Scientist: The target is an archaeal GTP-dependent dephospho-CoA kinase, or possibly one domain of it.

Target sequence: MKLPEEARQYLKEPLGKLFESTQSGIDYSKKSEFKRLVTVGDVVTAEFLRAGIEPDVAVVDYSIMRASADEDTKKAIENFSASSVRVKNPAGQITEELEEALKAVTPPLKIIIEGEEDLATLPAVLSAPLGSAVIYGQPDQGMVIVEVTEEKKREFEELLELFERE

Starting minibinder: QEERHMRELRRAKASIERTAREVEKAEPSEATRLRRAAIRVLKTVLKVHKRAGKGASKAVKDKIEELFDMLLELFSAPSKLEQRQ

The predicted pose of the binder on its target:
Amino acid sequence: MKLPEEARQYLKEPLGKLFESTQSGIDYSKKSEFKRLVTVGDVVTAEFLRAGIEPDVAVVDYSIMRASADEDTKKAIENFSASSVRVKNPAGQITEELEEALKAVTPPLKIIIEGEEDLATLPAVLSAPLGSAVIYGQPDQGMVIVEVTEEKKREFEELLELFERE
Amino acid sequence: QEERHMRELRRAKASIERTAREVEKAEPSEATRLRRAAIRVLKTVLKVHKRAGKGASKAVKDKIEELFDMLLELFSAPSKLEQRQ
């Protein structure tokens, strides 16, 4: 399914609780004892791993910045002992491959995206058990934690209705 | 066809304005409900935009653009409300 161009900017707002510091988001996650922890994005995944918190699902794309700062991110993700699957997900899309990978999780799992991973938050919330968290980076603002509730699942179902099926 | 589009757009505008007033006085616990209301109005405006197409009158096109701008402002409000917790 594809997101219409006119709708893209409406998904740029944080879809959950915004934490402007990495440490505050990590502390909140430790305190909350989420049933399942899903990280979306290389940076947020590496930050949790370096803090000693292993996600149950990590959705990553090794699309690495040229700067040497990304080497620590790569190493953290590579050293994460988890099964891996490779999934195609072009920009602005949520593919069937991605949806199936998120439904069929045996934790811990790395989902390695060929394309863009940022829309993976939507199917991740819909497939996760209640009491889970889905965590993603918000560019230039920090990290967002989406706590999976019935109401949040209904919100995200309505967001998916903005998408066009193929 | 144009009359139907304008009626739908006027109803959508009223919904945006009503939702914005609700956000101003809402508790943070209402953020999800209010975001869902904004999403439903966005769906309506997108459907009218698609049906009207490039051949739409200037009045319809201007109203759609007005509502997209209002919706962009509206979508930030429930998120800010949620962050106040």

Colleague: All structures and binding outcomes here are computed predictions, with no measured affinities behind them.

Scientist: The binder's Phe75, in helix 3, rests against the target's Tyr10. What does F75I do?

Colleague: It comes out behind in the prediction. Isoleucine still reaches Tyr10, and the binder's Ser76 now meets the target's Glu13. A smaller, branched side chain probably covers the tyrosine less well than a flat aromatic ring does. Phe75 stays.

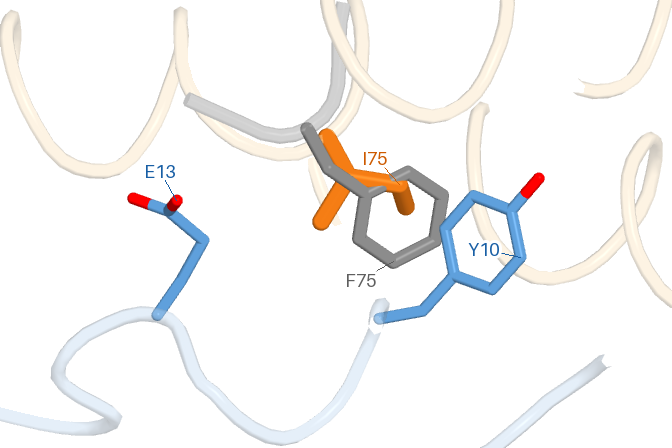
F75I is shown with the target's Tyr10 and Glu13, with the old side chain in gray, the new one in orange and target residues in blue. The close-ups each come from a single predicted structure, whose polar contacts are dashed; only those that persist from model to model count as bonds in the text.

Scientist: In binder helix 2, Lys43 lies against the target's Glu161 and Leu162 and forms a salt bridge with Glu161. How about K43R?

Colleague: Predicted binding is improved, and this variant becomes the working design. Arginine keeps both neighbors, although the salt bridge is absent from this model, so the contacts offer no clear explanation. Its longer reach and broad guanidinium group may simply fit this surface better.

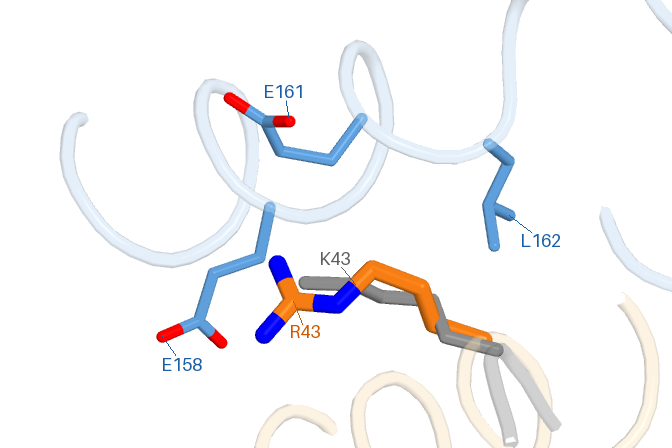
K43R is shown with the target's Glu158, Glu161 and Leu162.

Scientist: Arg36, on the same helix, runs along the target's Arg154, Glu155 and Glu158. It pairs with Glu158, but also sits near the positive charge of Arg154. What happens with R36K?

Colleague: That variant is expected to be a much weaker binder. Lysine still touches Glu158 but loses the salt bridge and the packing against Arg154 and Glu155, while the like charge remains close. The binder's Arg43 also slips off the target's Leu162. Positive charge alone seems insufficient here, and arginine's length and shape probably matter. We keep Arg36.

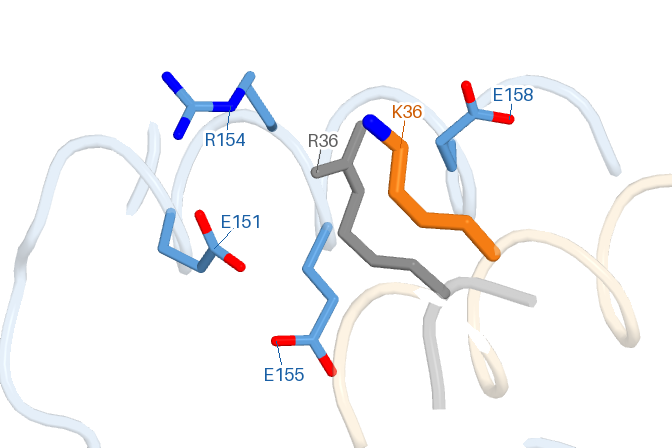
R36K is shown with the target's Glu151, Arg154, Glu155 and Glu158.

Scientist: Near the end of binder helix 3, Glu82 contacts the target's Gly16. What if its charge is reversed with E82K?

Colleague: The mutation is predicted to weaken binding, so it is dropped. Lysine finds no lasting partner. The binder's Ser79 also loses its hydrogen bond to the target backbone at Pro14, as does Gln83 at Gly16 and Leu18. In the starting model Glu82 pairs with the target's Lys152, so a positive charge may be repelled there, loosening this end of the helix.

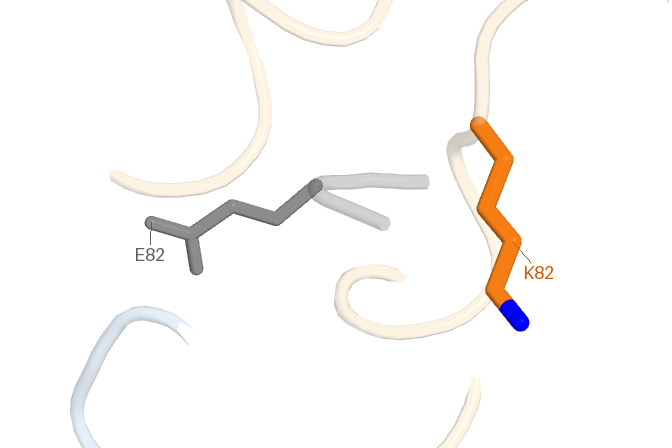
E82K is shown with the old binder laid onto the new pose, and no target residue is close enough to be drawn.

Scientist: Lys50 in binder helix 2 makes a salt bridge with the target's Glu164. How does K50R fare?

Colleague: Predicted binding is unchanged. Arginine makes the same salt bridge, and the loss of the binder's Ser79 hydrogen bond to the target's Pro14 carries no evident cost. Either positive side chain appears able to serve this loop glutamate. The working design keeps lysine.

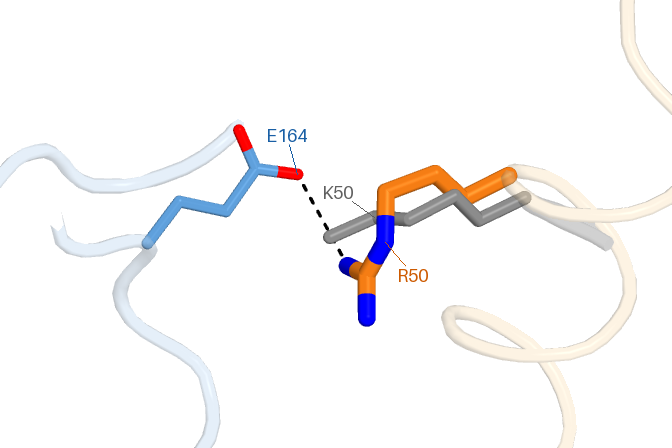
K50R is shown with the target's Glu164.

Scientist: Leu42, also in binder helix 2, touches both Tyr10 and Leu162 of the target. And L42M?

Colleague: Predicted binding is reduced. Methionine retains those neighbors and reaches the target's Ala7, and the binder's Phe68 gains contact with Tyr10, but the salt bridge from the binder's Lys50 to Glu164 disappears. The longer, more flexible side chain may shift how the helix sits, so touching more of the target need not mean fitting it better. Leucine remains.

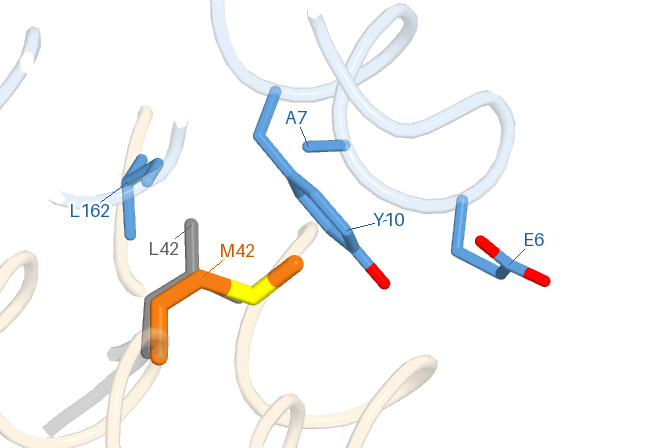
L42M is shown with the target's Glu6, Ala7, Tyr10 and Leu162.

Scientist: One turn earlier, the binder's Ile39 sits against Glu158 and Leu159 on a target helix. What is the outcome for I39M?

Colleague: It comes out far behind in the prediction and is set aside. Methionine keeps those contacts and adds the target's Glu155, so the contacts alone don't account for the drop. My inference is that this spot needs the particular shape of isoleucine, whose compact, branched bulk a flexible chain cannot reproduce.

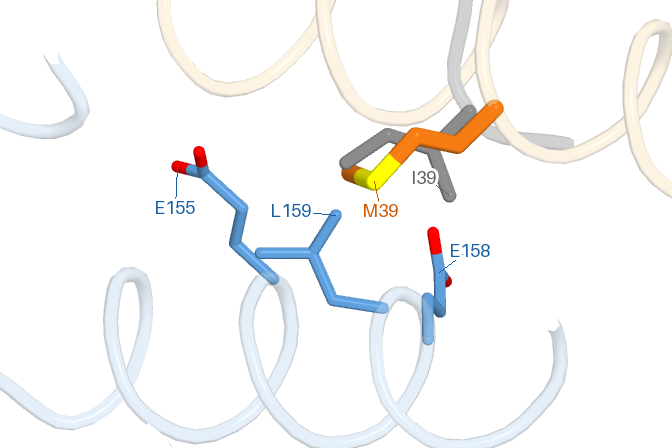
I39M is shown with the target's Glu155, Glu158 and Leu159.

Scientist: Met70 in binder helix 3 has no persistent contact with the target. Does M70R make a difference?

Colleague: The variant comes out about level in the prediction. Arginine doesn't engage the target either, so the added charge presumably has nothing to pair with across the interface. The mutation isn't carried forward.

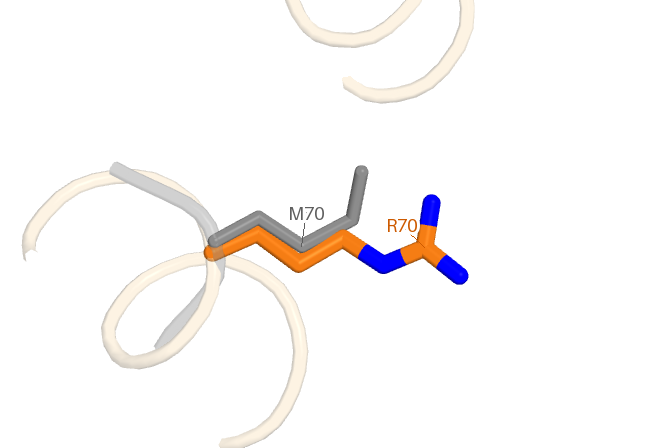
M70R is shown, with no target residue near enough to be drawn.

Scientist: Arg33 in binder helix 2 only grazes the target's Glu151. What about R33E?

Colleague: There is no appreciable change in predicted binding. The new glutamate makes no stable contact with the target. Reversing a charge beside an acidic residue could be costly, but this encounter is probably too glancing to matter. Arg33 stays.

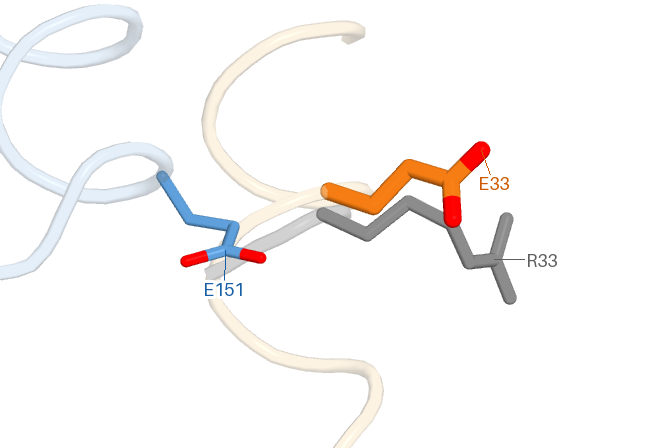
R33E is shown with the target's Glu151.

Scientist: Ser76 in binder helix 3 just brushes Glu13, in a target loop. What does S76R give?

Colleague: It is predicted to strengthen binding, and it joins K43R in the working design. Arginine lies against Glu13, and the binder's terminal Gln85 gains a backbone hydrogen bond with the target's Lys17. The long side chain likely spans a gap that serine leaves open. Its charge should also suit the glutamate, though no salt bridge appears.

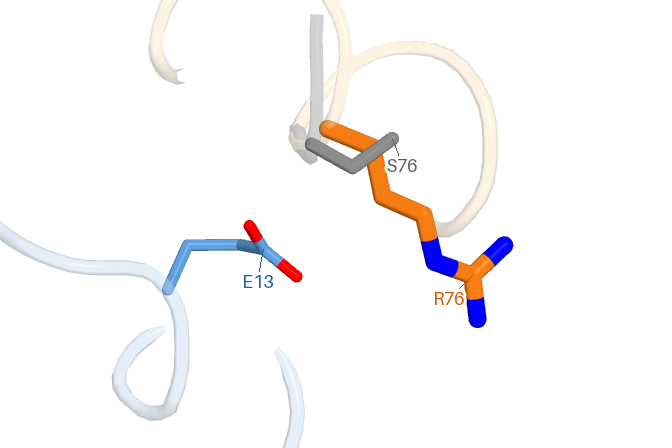
S76R is shown with the target's Glu13.

Scientist: Phe68, in that same binder helix, touches the target's Glu6 and has a backbone hydrogen bond with Tyr10. How does F68W compare?

Colleague: It is expected to bind about as well as the working design, which keeps phenylalanine. Tryptophan preserves both interactions, while the binder's Gln85 loses its hydrogen bond with the target's Lys17. The larger ring seems to fit without adding anything, and a bond made through the backbone need not depend on the side chain.

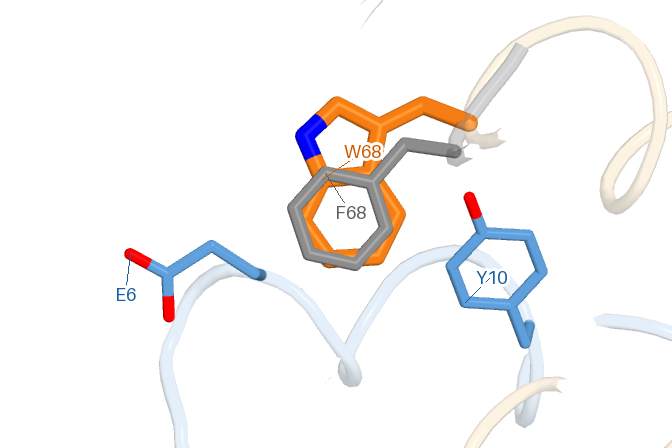
F68W is shown with the target's Glu6 and Tyr10.

Scientist: In the current working design, Ile39 contacts the target's Glu158, Leu159 and Leu162. What happens with I39S?

Colleague: This variant is expected to be a weaker binder. Serine hardly reaches those residues, and the binder's Arg43 loses touch with Leu162. The binder's Thr32 gains a hydrogen bond to Glu155 and its Arg40 settles against Glu158, but these don't compensate. A small polar side chain probably leaves the target's leucines poorly covered. Since methionine does even worse in the prediction, the position seems to need the right shape as well as hydrophobicity. Isoleucine is retained.

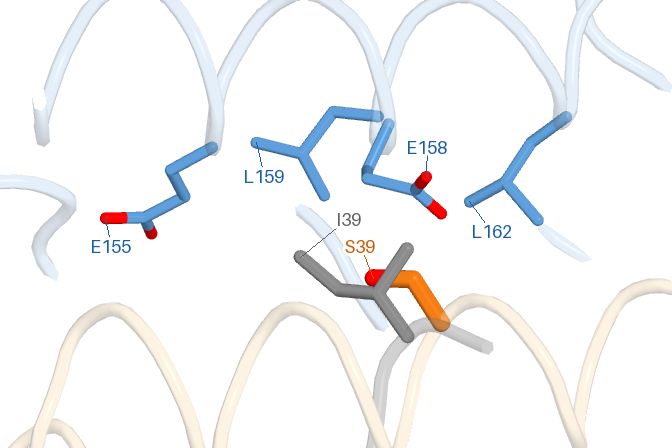
I39S is shown with the target's Glu155, Glu158, Leu159 and Leu162.

Scientist: Glu27 sits in a binder loop and makes no lasting contact with the target. What about E27P?

Colleague: Predicted binding stays about the same. Proline also remains clear of the target. It restricts the backbone, but this loop apparently accommodates that without disturbing the interface. The working design keeps Glu27.

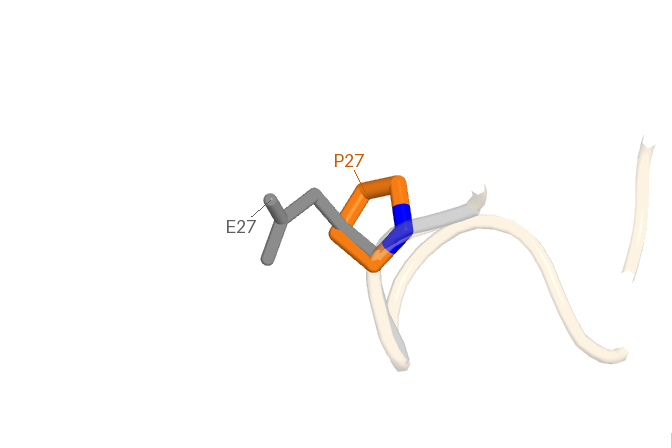
E27P is shown, with no target residue within drawing range.

Scientist: Leu72 in binder helix 3 leans on the target's Gln9 and Tyr10. What if L72G removes its side chain?

Colleague: The prediction puts it roughly even with the working design, so it isn't adopted. Glycine loses Gln9 and only skims Tyr10. That suggests the leucine contributes little, perhaps because the binder's Leu42, Leu71 and Phe75 already surround the tyrosine.

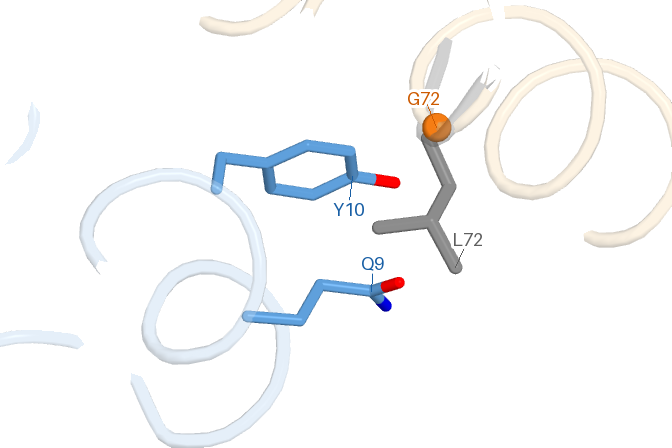
L72G is shown with the target's Gln9 and Tyr10.

Scientist: And L72V, replacing that same leucine against Gln9 and Tyr10?

Colleague: Predicted binding is again essentially unchanged. Valine touches Tyr10 but not Gln9, and the hydrogen bond between the binder's Gln85 and the target's Lys17 is lost. Together with glycine, this suggests that side-chain bulk matters little here. Leu72 stays.

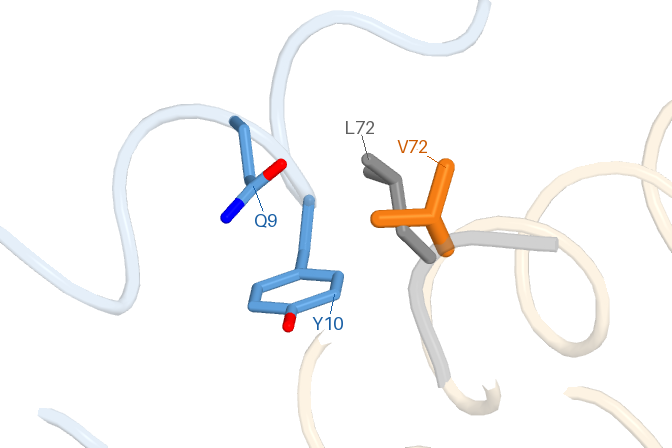
L72V is shown with the target's Gln9 and Tyr10.

Scientist: Which design is best overall?

Colleague: The one carrying K43R+S76R. It comes out far ahead of the starting design in the prediction, and its interface is modelled with confidence. In this model, Arg43 does form a salt bridge with the target's Glu161.

Final sequence: QEERHMRELRRAKASIERTAREVEKAEPSEATRLRRAAIRVLRTVLKVHKRAGKGASKAVKDKIEELFDMLLELFRAPSKLEQRQ

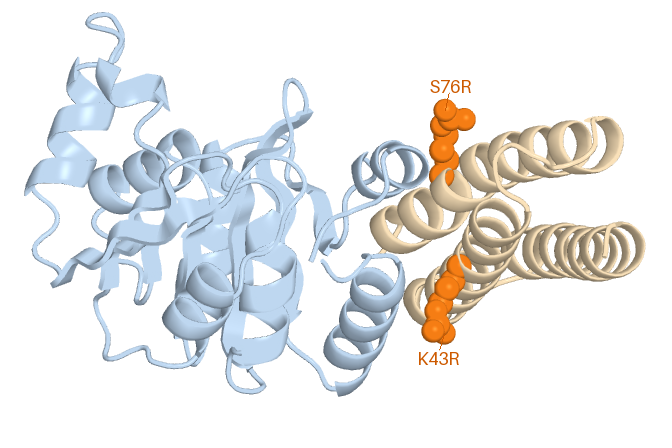
The whole final complex is shown with the target in pale blue, the binder in pale orange and the side chains that differ from the start as orange spheres.

Scientist: So what does this target want from a binder?

Colleague: The predictions favor a closely fitted hydrophobic center with charged residues around it. On the binder, that means branched Ile39 against the target's Leu159 and Leu162, Leu42 between Leu162 and Tyr10, and aromatic Phe75 on Tyr10.

Along the target's acidic helix, they favor arginine over lysine at binder positions 36 and 43, facing Glu158 and Glu161, while either serves at position 50, opposite Glu164. The binder's Arg35 and Arg40 add salt bridges to that helix, though no variant tests them. In binder helix 3, the preference is for a long arginine at 76, reaching the target's Glu13, and glutamate at 82, near its Lys152, with Gln83 bonding to the neighboring target strand.

Binder positions 27, 33, 68, 70 and 72 tolerate the mutations tried, without predicted gain. What the predictions disfavor is methionine at 39 or 42, a small polar residue at 39, trading the ring at 75 for isoleucine, shortening Arg36 to lysine, and placing a positive charge at 82.